Client: What is the target?

Consultant: A ROK family protein from Micromonosporaceae, possibly just one domain of it. The site combines a strand near its N-terminus with a helix and tail near its C-terminus.

Client: The target sequence is MRALRDPKYDVAVDNDANLSALAEHRYGAYAGTANLVYLTGELGIGAGVVVDGRLLRGGRGFSGEIGHLQLDPAGPLCPCGRVGCLEALAGVRAIIARVMPDAEADGPVTDFAPEIDEVVRRARRADAATLAALTAVGRHLGHGVSILANLVNPDVVVLGGNFVPLSPWLLPAAESELAARAVAPDAGGCKLVASALGPGAAATGGAARALAAVDAGHLPPLPA

My 64-residue starting minibinder is DEDRPIRVKIRIQYEDENGNLDPEVFEEVFEYNPYKPGGREELFEKLVEFFKSSSEEYRRRRRR

The predicted pose of the binder on its target:
Amino acid sequence: MRALRDPKYDVAVDNDANLSALAEHRYGAYAGTANLVYLTGELGIGAGVVVDGRLLRGGRGFSGEIGHLQLDPAGPLCPCGRVGCLEALAGVRAIIARVMPDAEADGPVTDFAPEIDEVVRRARRADAATLAALTAVGRHLGHGVSILANLVNPDVVVLGGNFVPLSPWLLPAAESELAARAVAPDAGGCKLVASALGPGAAATGGAARALAAVDAGHLPPLPA
Amino acid sequence: DEDRPIRVKIRIQYEDENGNLDPEVFEEVFEYNPYKPGGREELFEKLVEFFKSSSEEYRRRRRR
């Protein structure tokens, strides 16, 4: 995404996870943290990674594809065609399938807020099957986070998207699994928290990026 | 004199899960005065709303 001065600017493109990571880095509860990972579950699992105050881009602008790391070689088939991806184990579709098997998530549906609200309602009523499902998902999430912790050594990992309303039930198992698997520094030093920015984090990140481009003078000169 | 707003055009074009650009472009022009106190914050708030609304419209269309 790019800011324009006097209509000469072109298309701006970035992904939601990266924009949300920037928003958390600049405006979230852990703003100013140099090493931050944002991990979100909308349809799949996306990640944005900030290292030394800068967004990690990877060699071709693709990085943080943790959703397709294989966590369980004997696990379920992922829509990507692989087996046992983090996304297949802990993504929003996996959560819904475990808690609400009759609420089949069709391909064209991209908003699972009603289904997540129902999962929350069941968890608040202490439904045993729901609590067990969220514990299992939390374990997978903590496993995936531990891989990021061992590779990036972030100060904080921020959960976003559909993980936020579920975090009271996901975090205990996720934190336990992270602590058990993180080899890198101070197993208790990497914080795992839910986003305080809410659903607008990507929009906030996009705006911040656009404003930064305007401030840096990446706009063409004004015509005479 | 010092009150010379510039016009900033922001274009958003979304990618699908395969990295293919959606042909629809969301664009809007904003006036921005870098020399007024609060001008940056005002532009920021407008940008947040623009990104939010374009994201919601894009997702709504894809739900079909």
């Amino acid at each position: 995404m790019r800011a324009l001065r006097d209509p000469k600017y072109d298309v701006a493109v970035d992904n939601d996870a990266n924009l949300s990571a920037l928003a958390e880095h600049r405006y979230g509860a852990y703003a100013g943290t140099a090493n931050l990972v944002y991990l979100t579950g909308e349809l799949g699992i996306g990640a944005g990674v900030v290292v030394d105050g800068r967004l990690l881009r990877g060699g071709r602008g693709f990085s943080g594809e943790i959703g397709h790391l294989q966590l369980d070689p004997a696990g379920p088939l992922c829509p990507c065609g692989r087996v046992g991806c983090l996304e297949a184990l802990a993504g929003v579709r996996a959560i819904i399938a475990r808690v609400m098997p009759d609420a089949e998530a069709d391909g064209p549906v991209t908003d699972f807020a009603p289904e997540i609200d129902e999962v929350v309602r069941r968890a608040r009523r202490a439904d045993a099957a729901t609590l067990a499902a969220l514990t299992a998902v939390g374990r997978h999430l903590g496993h995936g986070v531990s891989i990021l912790a061992n590779l990036v050594n972030p100060d904080v990992v921020v959960l976003g998207g559909n993980f936020v309303p579920l975090s009271p039930w996901l975090l205990p198992a996720a934190e336990s699994e992270l602590a058990a698997r993180a080899v890198a520094p101070d197993a208790g030093g990497c914080k795992l928290v839910a986003s305080a920015l809410g659903p607008g984090a990507a929009a906030t990140g996009g705006a911040a990026r656009a404003l930064a481009a305007v401030d840096a003078g990446h706009l063409p000169p004004l015509p005479a | 004199d010092e009150d010379r707003p510039i016009r900033v055009k922001i274009r958003i074009q979304y990618e699908d899960e395969n990295g293919n650009l959606d042909p629809e472009v969301f664009e809007e022009v904003f006036e921005y005065n870098p020399y007024k106190p609060g001008g940056r914050e005002e532009l920021f708030e407008k940008l947040v709303e623009f990104f939010k609304s374009s994201s919601e419209e894009y997702r709504r269309r894809r739900r079909r």

Consultant: Every structure and binding outcome here is computed, not measured.

Client: What does K9N do to the strength of the complex?

Consultant: It is predicted to strengthen it. In the binder's first strand, lysine only grazes target P7 and Y9. Asparagine forms backbone hydrogen bonds with both and rests against target K8, while binder R11 gains a backbone bond to target V11. Removing a positive charge beside K8 may help the strands pair. This becomes the running best.

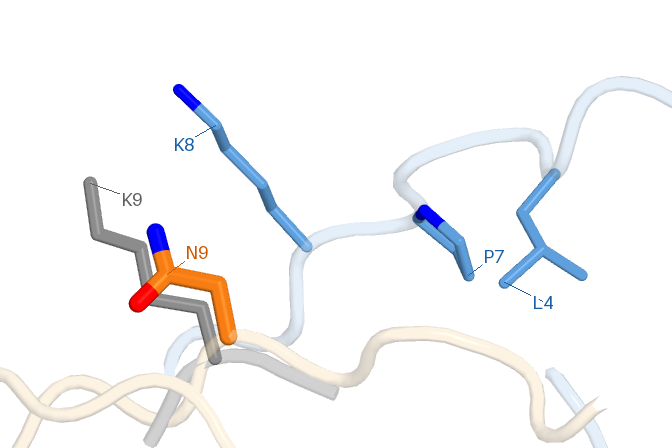
K9N near target L4, P7 and K8, with the old side chain gray, the new one orange and target residues blue. Throughout, dashed lines are the polar contacts of just the one model drawn; some don't hold up in repeat predictions, and the text doesn't count them.

Client: Can I order I10A with R40Q without worrying about losing binding?

Consultant: No, predicted binding drops sharply, and no reliable pose emerges. Binder I10, in the first strand, normally packs against target Y9, while helix residue R40 touches target L211 and forms a salt bridge with D215. Alanine offers less hydrophobic surface and glutamine has no charge, so either could be responsible.

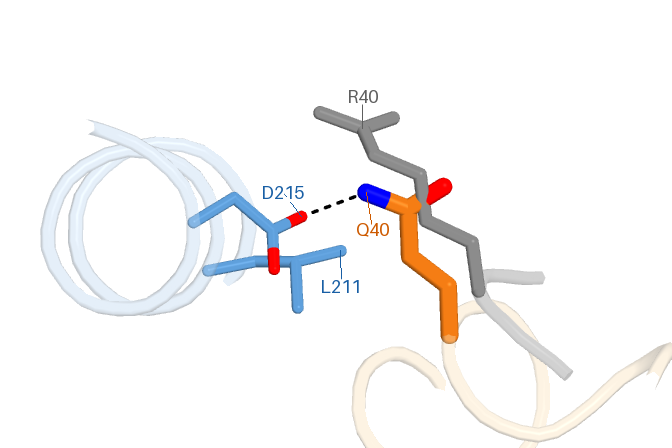
R40Q beside target L211 and D215.

Client: Categorise I10A with F51M: affinity-enhancing, affinity-reducing, or affinity-neutral.

Consultant: Strongly affinity-reducing in the prediction, again without a trustworthy pose. In the running best, helix residue F51 covers target V11, A203, G206, A207 and A210. The recurrence of I10A casts suspicion on it, without isolating it.

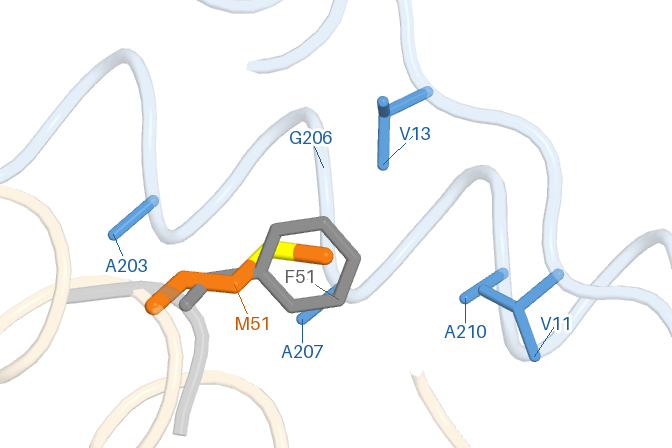
F51M among target V11, V13, A203, G206, A207 and A210.

Client: Does E2W with I10R retain, exceed, or fall short of the running best's binding?

Consultant: It is predicted to fall far short, with its placement uncertain. Binder E2 lies in a loop with no lasting target contact. The likelier cause is arginine bringing charge to where I10 packs against target Y9.

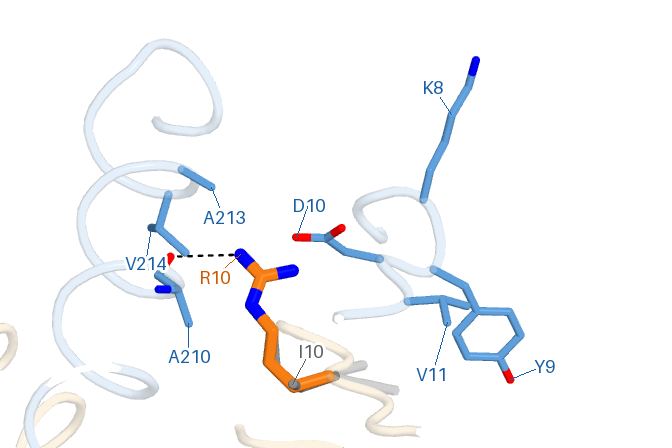
I10R with target K8, Y9, D10, V11, A210, A213 and V214.

Client: How does N9K with R11D affect the complex's strength?

Consultant: It weakens it in the model, and the binder shifts. Restoring lysine loses the backbone bonds to target P7 and Y9. Binder R11 has backbone bonds to target Y9 and V11 and a salt bridge with D10; aspartate, plausibly repelled by D10, keeps no stable contact.

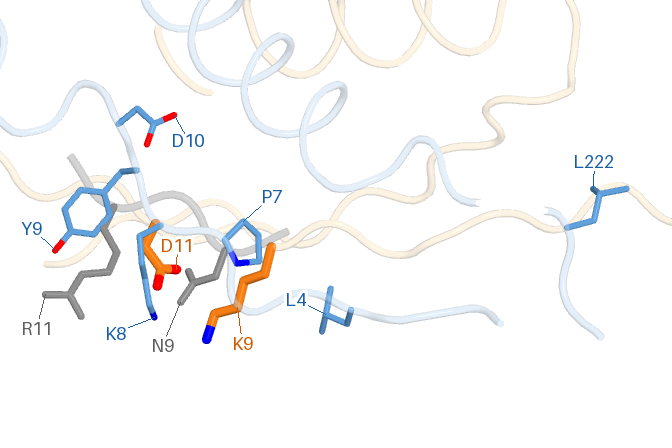
R11D and N9K near target L4, P7, K8, Y9, D10 and L222.

Client: Is E15I with R59K safe to order?

Consultant: Yes, predicted binding improves. Further along the first strand, glutamate merely brushes target V13, whereas isoleucine packs on V13 and D14 and makes a backbone bond to V13. It suits a strand and avoids a negative charge near D14. In the helix, K59 preserves arginine's salt bridge with target D16, so I15 seems the likelier contributor. Both carry forward.

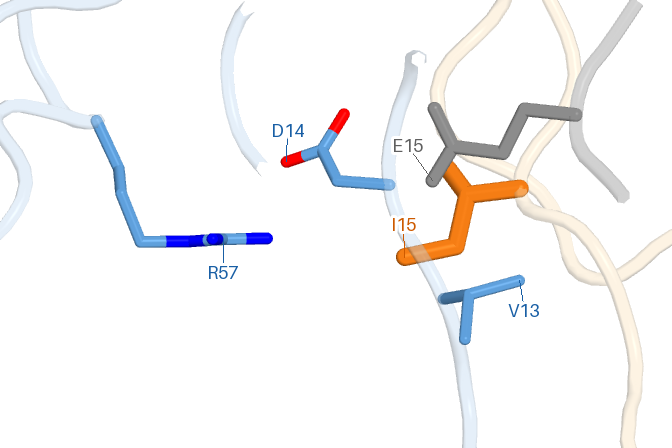
E15I beside target V13, D14 and R57.

Client: How would you categorise F44I?

Consultant: As markedly affinity-reducing, by prediction. From the binder's helix, phenylalanine spans target Y27, A207, A208 and L211; isoleucine reaches only L211. Being hydrophobic is apparently insufficient without the ring's reach.

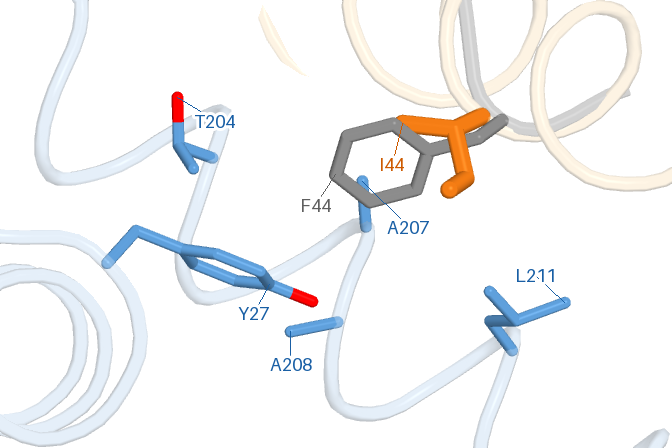
F44I among target Y27, T204, A207, A208 and L211.

Client: Determine how V48R with K59M compares with the running best.

Consultant: It should retain about the same binding. In the helix, R48 keeps valine's contact with target A207 and adds packing and a hydrogen bond to T204. M59 trades the salt bridge with target D16 for contact with target L43. Gains and losses may cancel, and neither change is kept.

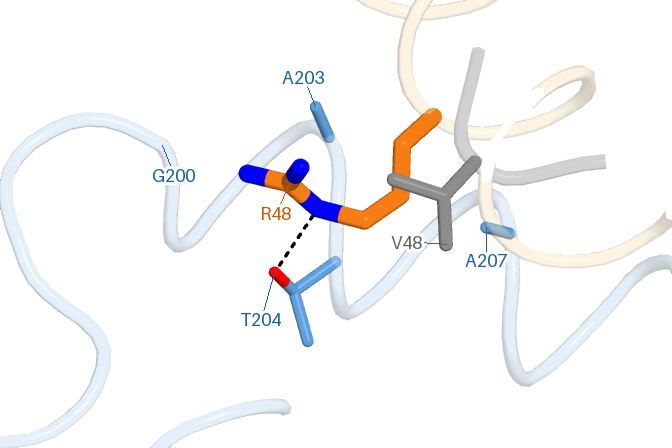
V48R near target G200, A203, T204 and A207.

Client: What do I6Y and K52H together do to binding strength?

Consultant: Nothing notable is predicted. Early in the first strand, I6 skims target L4 and L219. The larger tyrosine packs against target R5, L219, P220 and L222, hydrogen bonding to the backbone of P220 and L222. In the helix, H52 loosens lysine's contact with target A203. The extra contacts bring no clear net benefit, so the running best stands.

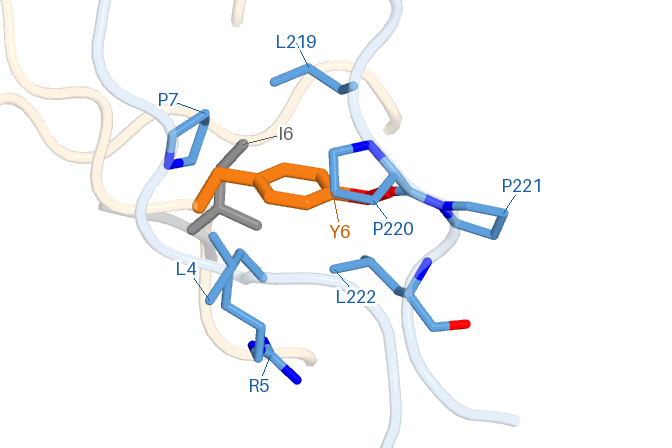
I6Y with target L4, R5, P7, L219, P220, P221 and L222.

Client: Can I order N9K with R11E and keep my binding?

Consultant: No, expect a large drop. The pose moves, both positions disengage, and binder V8, I10 and I12 lose their packing on the target strand. Like aspartate, glutamate cannot replace arginine's salt bridge with target D10, though the accompanying N9K clouds its share of the loss.

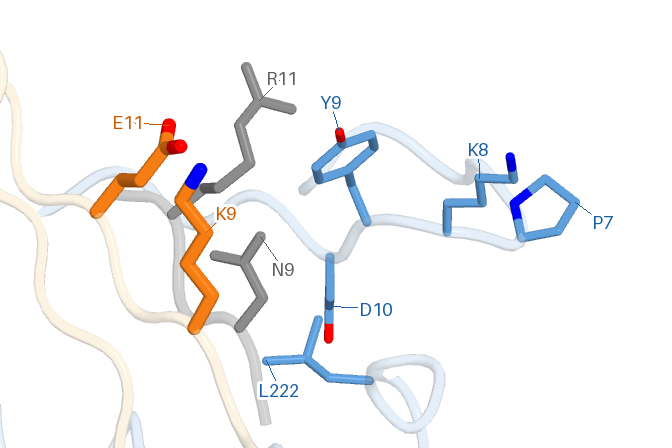
R11E and N9K near target P7, K8, Y9, D10 and L222.

Client: Which category fits I12P with E27D?

Consultant: Affinity-neutral, as modelled, so it is not adopted. Binder I12 packs on target V13, but proline makes only glancing contact, and binder I15 loses its backbone bond there. Position 27, in the second strand, has no persistent target contact either way. Proline usually disrupts strands; new contacts, including binder Q13 with target D10, may compensate.

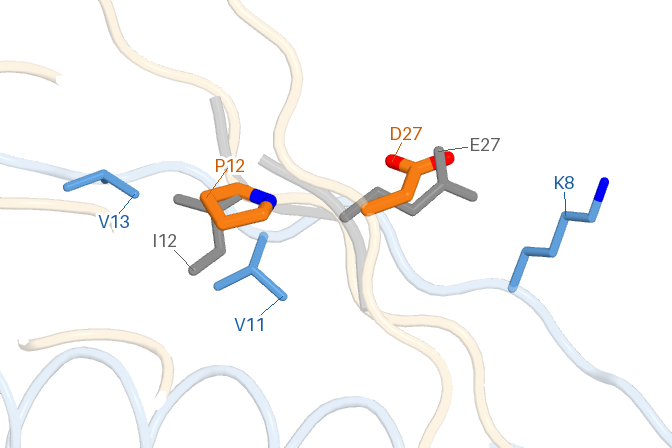
I12P and E27D with target K8, V11 and V13.

Client: Does N9F exceed, retain, or fall short of the running best?

Consultant: Its predicted binding falls well short. Phenylalanine keeps none of asparagine's contacts with target P7, K8 and Y9. The binder shifts, and its V8, I10 and R11 lose their hold on Y9. A bulky ring seems to fit poorly where the backbones meet.

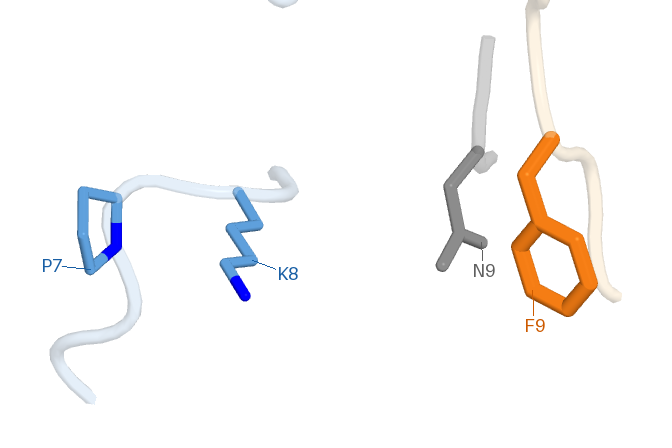
N9F beside target P7 and K8.

Client: What happens to the complex with I10Y and Y32N?

Consultant: It is predicted to weaken greatly, with no dependable pose. Tyrosine adds bulk where binder I10 meets target Y9, while asparagine removes the second-strand ring that lies against target V214 and L219. Either could spoil the packing.

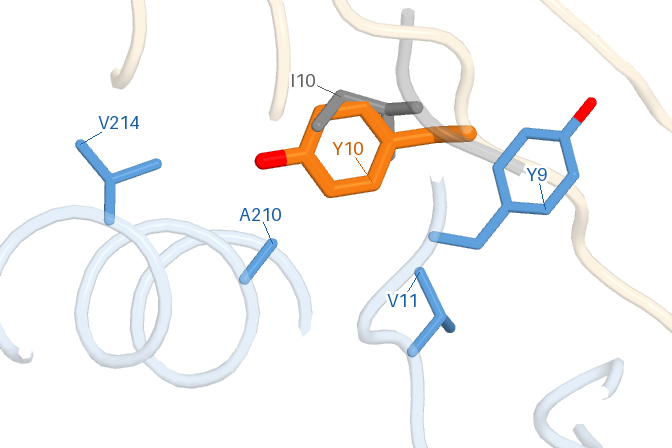
I10Y among target Y9, V11, A210 and V214.

Client: Could I order P5I with N9F without risking binding?

Consultant: No, binding likely drops steeply. Binder position 5, in a loop, stays largely clear of the target with either residue. The shifted pose and lost contacts with target Y9 echo N9F alone, which probably explains the result.

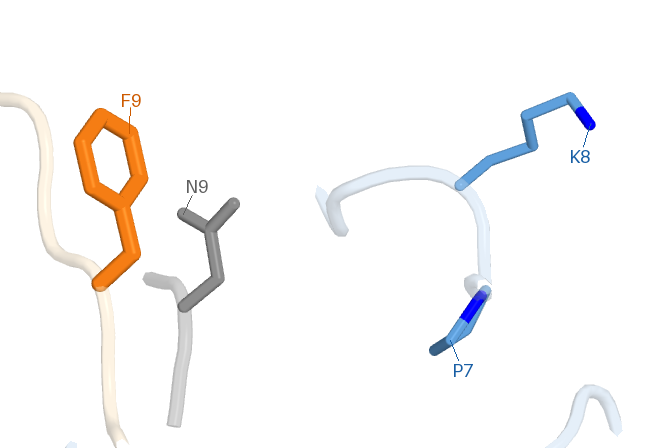
N9F with target P7 and K8.

Client: Categorise I12L with F51M.

Consultant: Predicted to be affinity-enhancing, and both are kept. On the strand, leucine adds target V11 to isoleucine's contact with V13. From the helix, flexible methionine still covers target V13, A203, G206 and A207, giving up A210. Binder Y35 also gains hydrogen bonds to the backbone of target P220 and P221. Credit cannot be divided, but methionine's tolerance here further implicates I10A in their earlier pairing.

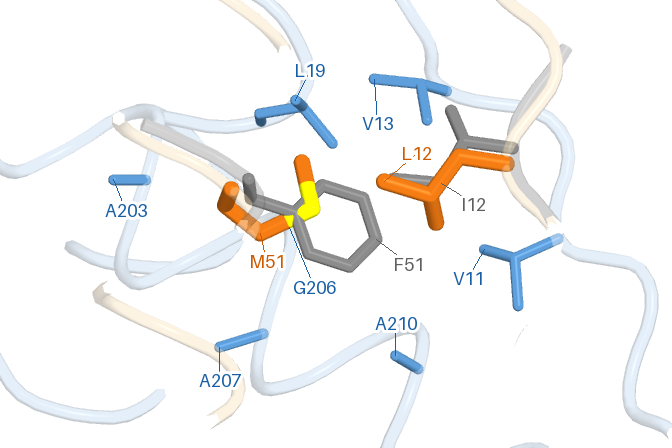
F51M and I12L among target V11, V13, L19, A203, G206, A207 and A210.

Client: Which candidate is best overall?

Consultant: That one, carrying K9N, I12L, E15I, F51M and R59K. Its predicted binding is far better than the start's, with a confidently modelled interface.

Its sequence is DEDRPIRVNIRLQYIDENGNLDPEVFEEVFEYNPYKPGGREELFEKLVEFMKSSSEEYKRRRRR

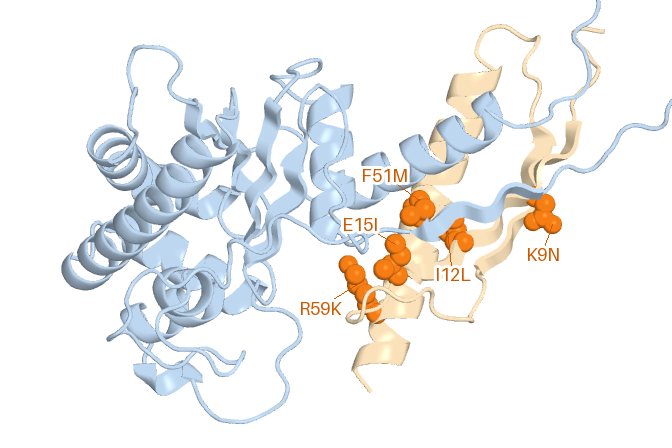
The final complex, with the target pale blue, the binder pale orange and side chains that differ from the start as orange spheres.

Client: So what does this target want from a binder?

Consultant: The predictions favor a strand whose backbone pairs with target P7 through V13. That strand does best with compact, polar asparagine at 9, isoleucine at 10 against target Y9, positive arginine at 11 facing target D10, and aliphatic residues at 12 and 15 against target V13.

They also favor a helix presenting hydrophobic side chains to target A203 through L211, especially phenylalanine at 44, with methionine or phenylalanine at 51. Binder R40 and K59 complement target D215 and D16, although the charge at 59 appears negotiable.

Avoid phenylalanine at 9 and isoleucine at 44, each predicted to be very costly alone. Be wary of acids at 11 and of replacing I10: every such candidate fares worse, though always alongside another change.